The starting design was a helical minibinder of 66 residues, set against the epoxyqueuosine reductase QueH from a Clostridiales bacterium.

Target sequence: MKKKLLLHSCCAPCTSGVLWQLNDYDITLLFYNPNIDTLQEYNKRLDALKDYISKVNLENNTNISIVAIPYTHDEFSTKIKGMEDEKEGGNRCKICFSLRLDYAGKYAKDNGFDIFATTLTVSPHKNFEIINTIGLSVGKKYDIEYLESNFKKNNGYLLSIQNSKKYGIYRQNYCGCNPNL

Starting design: QKEPLSIEELEELLKILQAFEEWPGSGPEFRNEMRYYNENYAFNIPPSWSIAETIEEVRRRLRAAQ

This is the structural model for those sequences.
Amino acid sequence: MKKKLLLHSCCAPCTSGVLWQLNDYDITLLFYNPNIDTLQEYNKRLDALKDYISKVNLENNTNISIVAIPYTHDEFSTKIKGMEDEKEGGNRCKICFSLRLDYAGKYAKDNGFDIFATTLTVSPHKNFEIINTIGLSVGKKYDIEYLESNFKKNNGYLLSIQNSKKYGIYRQNYCGCNPNL
Amino acid sequence: QKEPLSIEELEELLKILQAFEEWPGSGPEFRNEMRYYNENYAFNIPPSWSIAETIEEVRRRLRAAQ
Repeated sequence: MKKKLLLHSCCAPCTSGVLWQLNDYDITLLFYNPNIDTLQEYNKRLDALKDYISKVNLENNTNISIVAIPYTHDEFSTKIKGMEDEKEGGNRCKICFSLRLDYAGKYAKDNGFDIFATTLTVSPHKNFEIINTIGLSVGKKYDIEYLESNFKKNNGYLLSIQNSKKYGIYRQNYCGCNPNL
Repeated sequence: QKEPLSIEELEELLKILQAFEEWPGSGPEFRNEMRYYNENYAFNIPPSWSIAETIEEVRRRLRAAQ
């Protein structure tokens, strides 16, 4: 019997790079990304994810579902106050990862999932060691297993590019957080 | 202080660049990736270079490292 996996999805391209690695799980996607600075970009990324998953379900006769959390940005904006000029990869990004992973771990525990993971480790720019450290800590906090990963090393980023071409997936050119604009 | 990309890193980058070349909408992301490598490694690819020119240089560096 497959374990129930909650997979935090940062975007459709990243998700497309990792799904094939998770065939042994019963997957539910969680879309919770309060770092995204506008509702328009939030909806654009969510719609791209919905479109991609619809195509995957049709092609593979599967029923992968998406839990989409209503857009909110206020908690993130408040917590990063004073950090707007920090470079990517600094303390602002650690807060960003913590908010998203904490929500995912709690949601997974509260909703009967066996394990949670994130697509954040697909990006070559993100420090997968920091992300996994936060994920393991969240797993201990809520007593839920975190799937430690470096999806980039398993060709996840390359696959995300290839699948974006194949399925016409919107690929964003920034993380979604632009506190100075 | 910046290090060059390892053989394994260059091999991975070559595959990524080839995937960008195969996808016409990849231009902005290609530029972002090149900026990242120029900022974090001794990579030193001019910002004006095309994907094809960058592929050729990465192949040259792989041959030189072998």

All structures and outcomes here came from computational prediction, and none was verified by experiment. Target residues mentioned below are numbered 88 or higher, and lower numbers belong to the binder.

On the binder's first helix, Lys15 lay against the target's Leu158, Ile16 against Tyr157, and Ala19 and Phe20 against Ile161. Glu22 made a backbone hydrogen bond with Lys165, and Trp23, in the following loop, rested on Lys165 and Arg171. On the second helix, Glu29 hydrogen-bonded to Tyr157 and formed a salt bridge with Arg171, while Asn32 bonded to the backbone of Asn173. Glu33 bonded to His125 and packed against it and Tyr157, and Tyr36 also leaned on His125.

With Asn32→Thr + Tyr36→Gln, predicted binding was essentially unaffected. Thr32 lost the hydrogen bond to the target's Asn173, and Glu33 stopped packing against His125. Gln36 still reached that histidine and Tyr37 joined it, perhaps offsetting the losses. The starting sequence remained the working design.

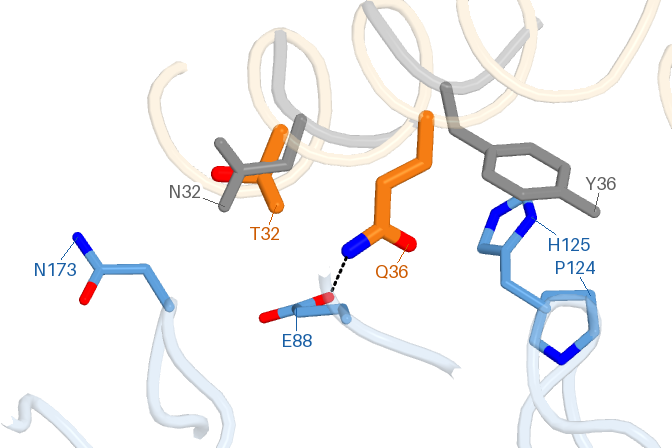
Asn32→Thr + Tyr36→Gln beside the target's Glu88, Pro124, His125 and Asn173, with old side chains gray, new ones orange and target residues blue. The close-ups each come from a single predicted structure, whose polar contacts are dashed; the text goes by what most predictions agree on, which may be fewer bonds.

Once Asn32→Arg was made, the modelled interaction was strengthened. The arginine gave up the bond to Asn173 and only brushed His125, Tyr157, Gln172 and Asn173. Glu33 again lost its packing on His125, but Tyr36 gained a hydrogen bond to the backbone of Pro124, so the benefit may have been indirect. This mutant became the working design.

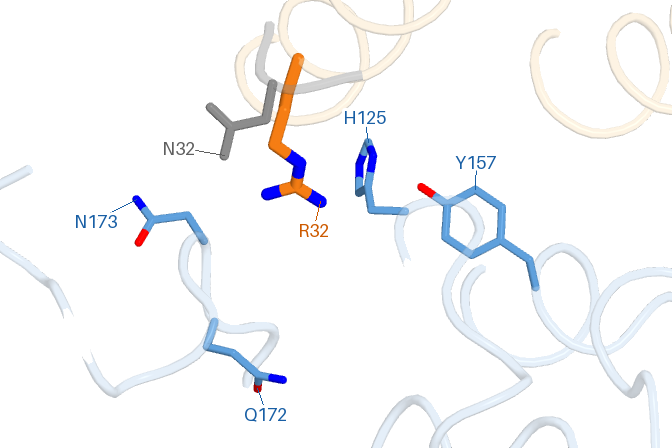
Asn32→Arg with the target's His125, Tyr157, Gln172 and Asn173.

When Lys15→Trp + Glu33→His was present, the binder's predicted hold loosened. Lys15 had lain against Leu158, while Glu33 had bonded to His125 and touched Tyr157. The mutant could not be placed reliably, and this pair alone did not show which replacement was responsible.

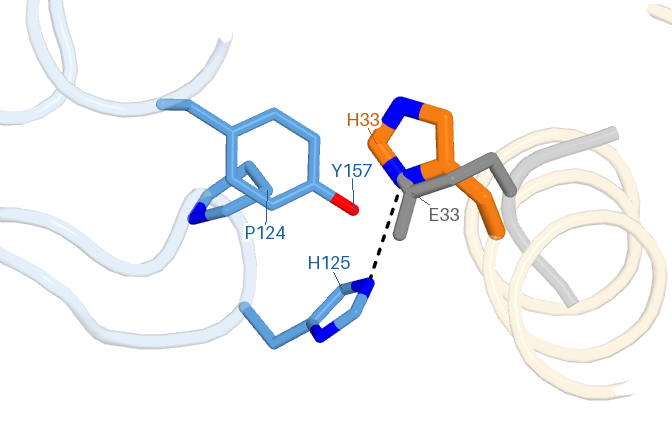
Glu33→His with the target's Pro124, His125 and Tyr157.

As a variant of the working design, Glu29→Ala + Tyr36→Arg was a far weaker binder in the prediction. Alanine could make neither Glu29's hydrogen bond to Tyr157 nor its salt bridge with Arg171, and arginine displaced the ring that had sat by Pro124 and His125. Either change could have mattered, and no dependable pose emerged to separate them.

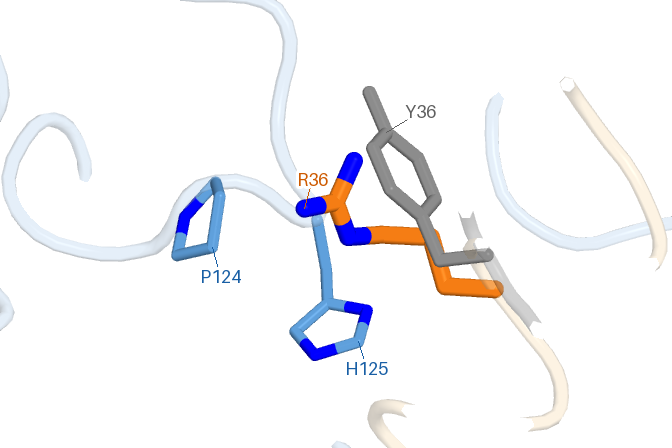
Tyr36→Arg with the target's Pro124 and His125.

For Glu33→His alone, computed binding was about the same. Histidine kept the bond to His125 and the contact with Tyr157 and added one with Pro124, while Phe20 reached Tyr157 and Arg32 settled on His125. Position 33 therefore seemed not to need a negative charge, and the earlier paired loss pointed to Trp15, alone or in combination. The working design stayed as it was.

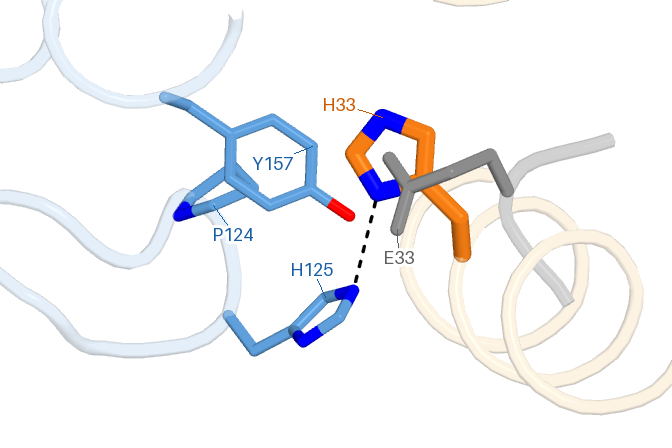
Glu33→His beside the target's Pro124, His125 and Tyr157.

After Ala19→Pro, the predicted interaction was severely undermined. Ala19 had sat within the first helix, against the target's Ile161. Proline lacks the amide hydrogen needed for helical bonding and probably distorted this stretch, though the mutant's placement was too uncertain to confirm it.

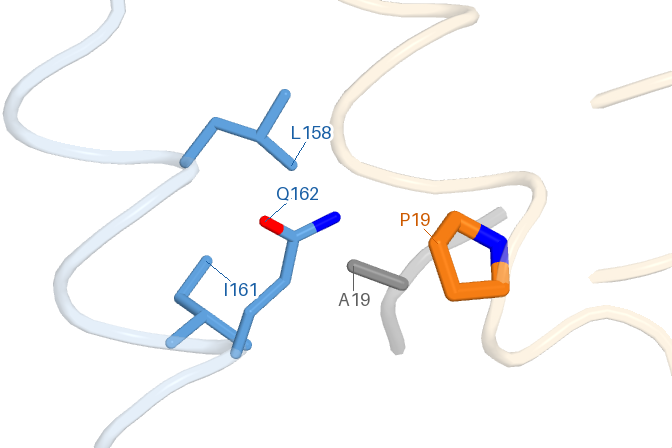
Ala19→Pro laid onto the earlier design's pose, with the target's Leu158, Ile161 and Gln162.

With Phe20→Glu in place, the modelled hold loosened sharply, and no trustworthy pose was found. Phe20 had covered the hydrocarbon side chain of Ile161. A carboxylate there would shed water without gaining a partner in the isoleucine, a likely reason for the loss.

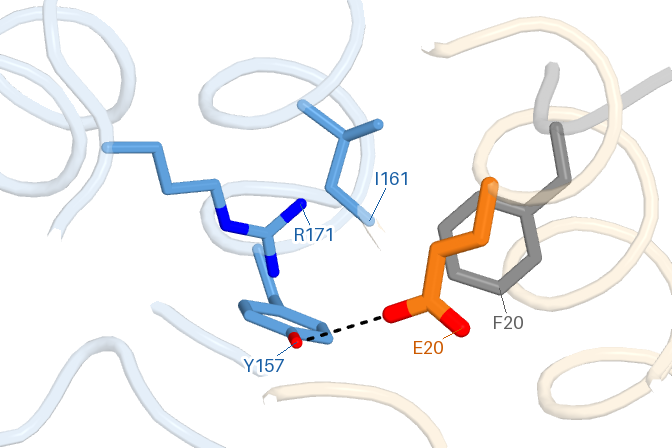
Phe20→Glu with the target's Tyr157, Ile161 and Arg171.

The mutant Ala19→Tyr + Phe20→Leu was predicted to bind more weakly. Both original residues had touched Ile161, and the new pair had no settled position on the target. Tyrosine might have crowded a space suited to alanine, but the two replacements were not tested separately.

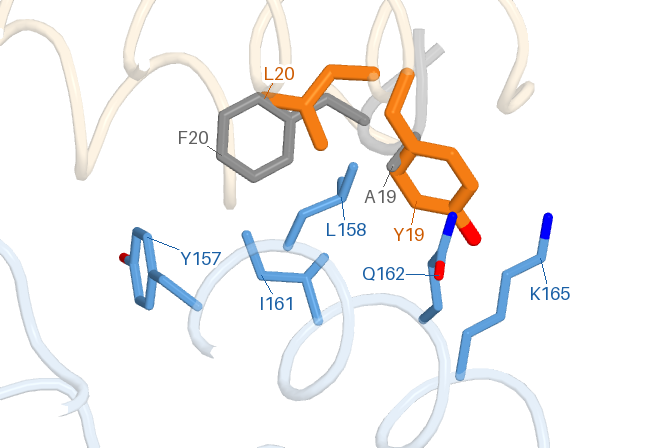
Ala19→Tyr + Phe20→Leu with the target's Tyr157, Leu158, Ile161, Gln162 and Lys165.

In the case of Glu22→Phe, predicted binding suffered, and the pose became uncertain. Glu22's hydrogen bond with Lys165 involved backbone, so it did not by itself explain the loss. More plausibly, an acid suited the neighbourhood of this lysine better than an aromatic ring did.

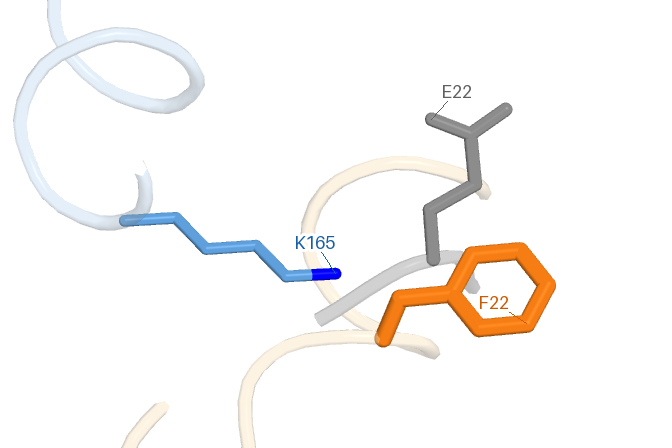
Glu22→Phe with the target's Lys165.

Once Glu33→Leu + Glu53→Gln was introduced, the computed interaction was strengthened. Leu33 gave up the bond to His125 and packed between Pro124 and Tyr157, whose rings offer a good surface for a nonpolar side chain. Phe20 gained contact with Tyr157, Arg32 with His125, and Tyr36 with Pro124. Position 53, on the third helix, had no lasting target contact before or after, making leucine the likelier contributor, though this was not isolated. Both replacements entered the working design.

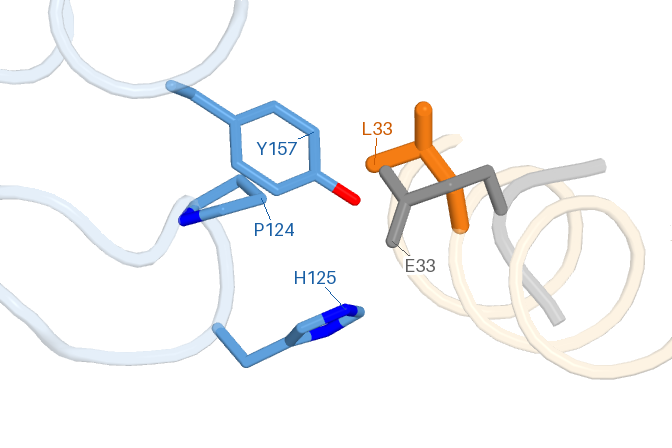
Glu33→Leu with the target's Pro124, His125 and Tyr157.

When Glu22→Arg was present, the predicted hold slackened. The backbone bond with Lys165 survived, but two positive charges now lay close together. Taken with the phenylalanine result, this suggested that the acid itself was useful here.

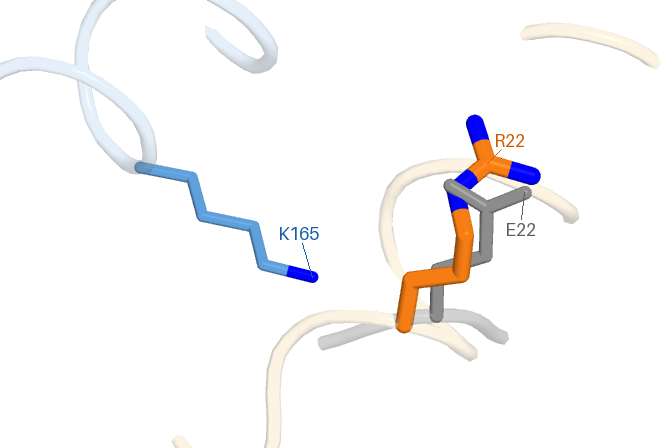
Glu22→Arg with the target's Lys165.

Compared with the working design, Glu9→Lys + Phe20→Met was a weaker binder in the model. Methionine touched Tyr157 and Ile161 just as phenylalanine had, and neither residue at position 9 held a persistent contact. The contacts did not account for the decline.

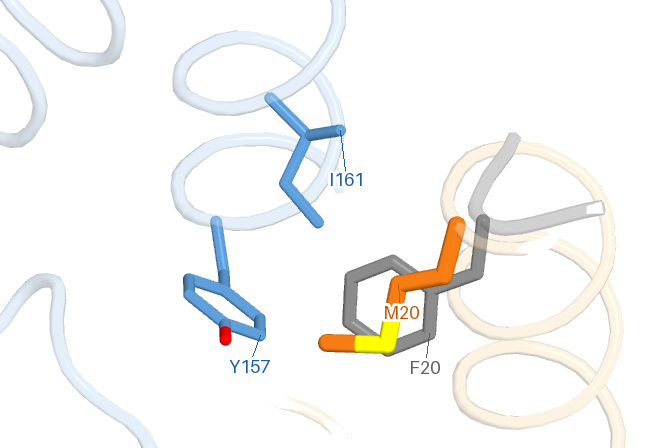
Phe20→Met with the target's Tyr157 and Ile161.

With Glu12→Asp, predicted binding was largely unaffected. Glu12 had only grazed Lys152, Lys153 and Asn155, and the shorter aspartate kept no regular contact. Those fringe interactions apparently contributed little, and the replacement was not kept.

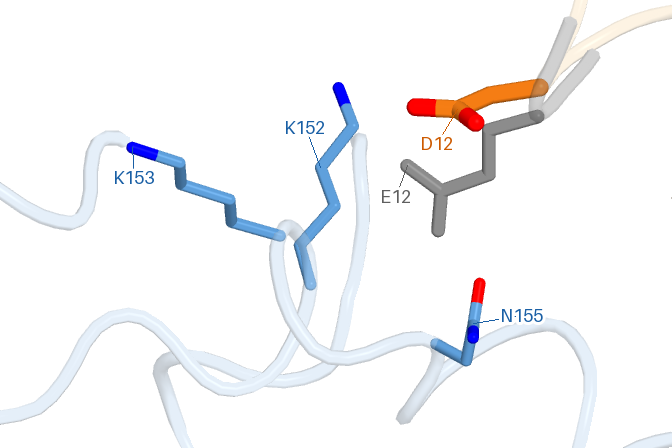
Glu12→Asp with the target's Lys152, Lys153 and Asn155.

After Glu22→Gln + Glu29→Lys, the modelled interaction was badly undermined, leaving no credible pose. The pair removed the acid near Lys165 and put a positive charge where Glu29 had paired with Arg171. Repulsion from that arginine was a reasonable suspect, although both changes could have contributed.

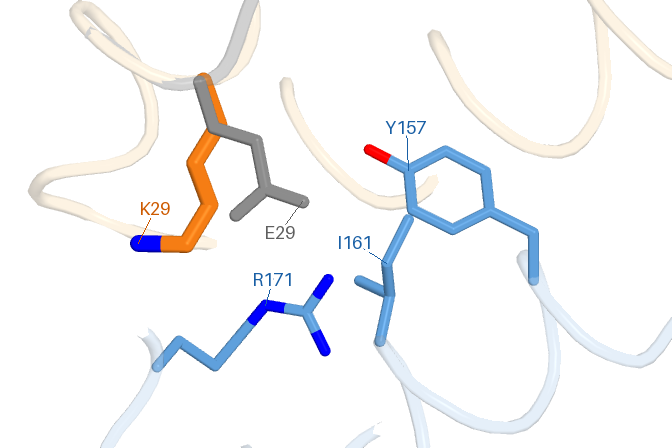
Glu29→Lys laid onto the earlier design's pose, with the target's Tyr157, Ile161 and Arg171.

With Glu29→Gly alone, the predicted hold loosened greatly, and the binder could not be docked with confidence. Glycine removed the side chain linking Tyr157 and Arg171 and may also have destabilized the second helix. Alanine, lysine and glycine had now all accompanied large losses here, which suggested that the carboxylate was their common missing feature.

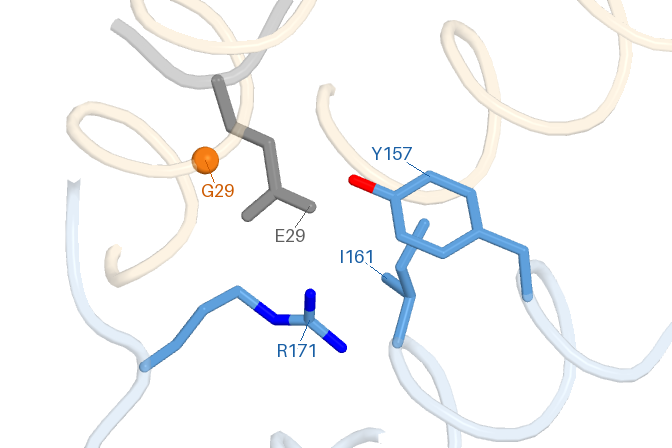
Glu29→Gly with the target's Tyr157, Ile161 and Arg171.

As a variant of the working design, Phe20→Leu + Trp23→Leu was a far stronger binder in the prediction. Leu20 stayed on Ile161 but left Tyr157, and Leu23 lay against Lys165, whereas the tryptophan had rested on Arg171. Ala19 regained contact with Ile161, and Glu22 packed against Lys165. Two smaller side chains may have let the helix and loop seat more closely, though neither could be credited alone. The result also cast suspicion on Tyr19 in the earlier pairing with Leu20, albeit in a different background. Both leucines were carried forward.

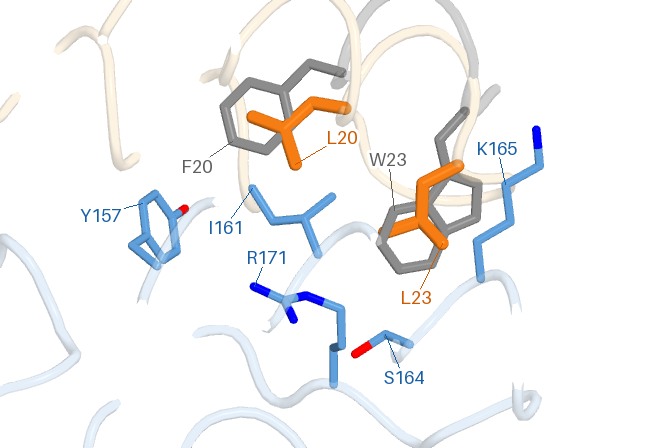
Phe20→Leu + Trp23→Leu with the target's Tyr157, Ile161, Ser164, Lys165 and Arg171.

For Glu12→Gln + Tyr41→Arg, computed binding was about the same. Position 12 traded glancing contacts with Asn155 and Leu158 for equally faint ones with Lys152 and Asn155. In a binder loop, Arg41 lost the tyrosine's slight contact with Lys152. Both sites appeared peripheral, and the working design was retained.

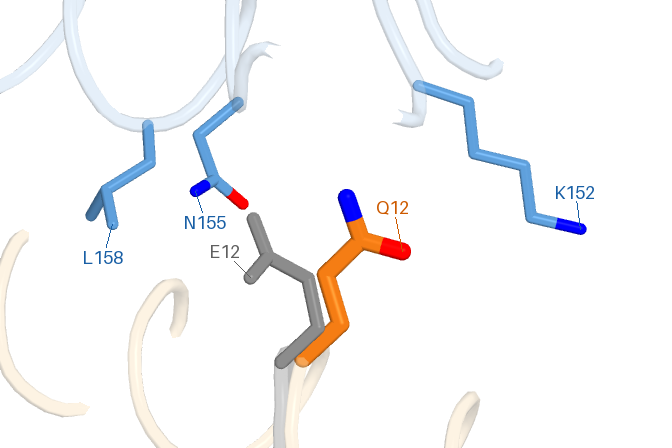
Glu12→Gln with the target's Lys152, Asn155 and Leu158.

The best design overall carried Phe20→Leu + Trp23→Leu + Asn32→Arg + Glu33→Leu + Glu53→Gln. It was predicted to bind far better than the start, with a confidently modelled interface.

Final design: QKEPLSIEELEELLKILQALEELPGSGPEFRRLMRYYNENYAFNIPPSWSIAQTIEEVRRRLRAAQ

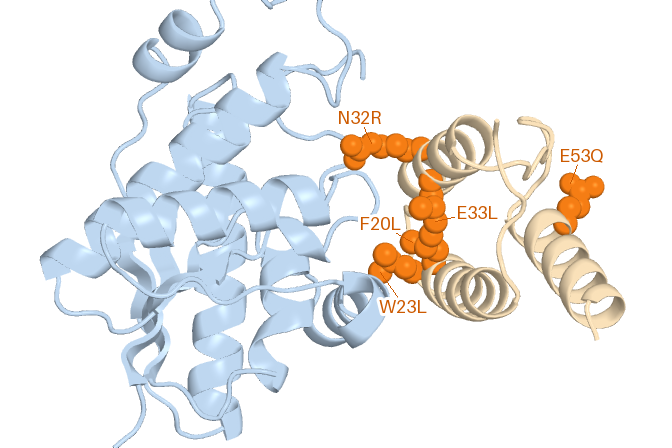
The whole final complex, with the target pale blue, the binder pale orange and side chains that differ from the start as orange spheres.

Against this target, the predictions favored compact nonpolar side chains along the helix bearing Tyr157, Leu158, Ile161 and Lys165. In the final model, the binder's Ala19 and Leu20 covered Ile161, Leu23 rested on Lys165, Ile16 met Tyr157 and Leu158, and Lys15 lay along Leu158. At the target's loops, Leu33 bridged Pro124 and Tyr157, Tyr36 covered Pro124 and His125, and Pro28 touched Asn173.

Around that packing, the predictions favored complementary charges. The best supported were Glu29, engaging Tyr157 and Arg171, and Glu22, which ended in a salt bridge with Lys165. Arg32 finally paired with Glu88 while lying against His125 and Asn173, and Glu9 paired with Lys152, although its contribution was never isolated. Positions 12 and 41 tolerated the changes tried. The predictions argued against losing the acid at 22 or 29, placing proline at 19 or an acid at 20, and, less certainly, adding bulky aromatic rings at 15 or 19.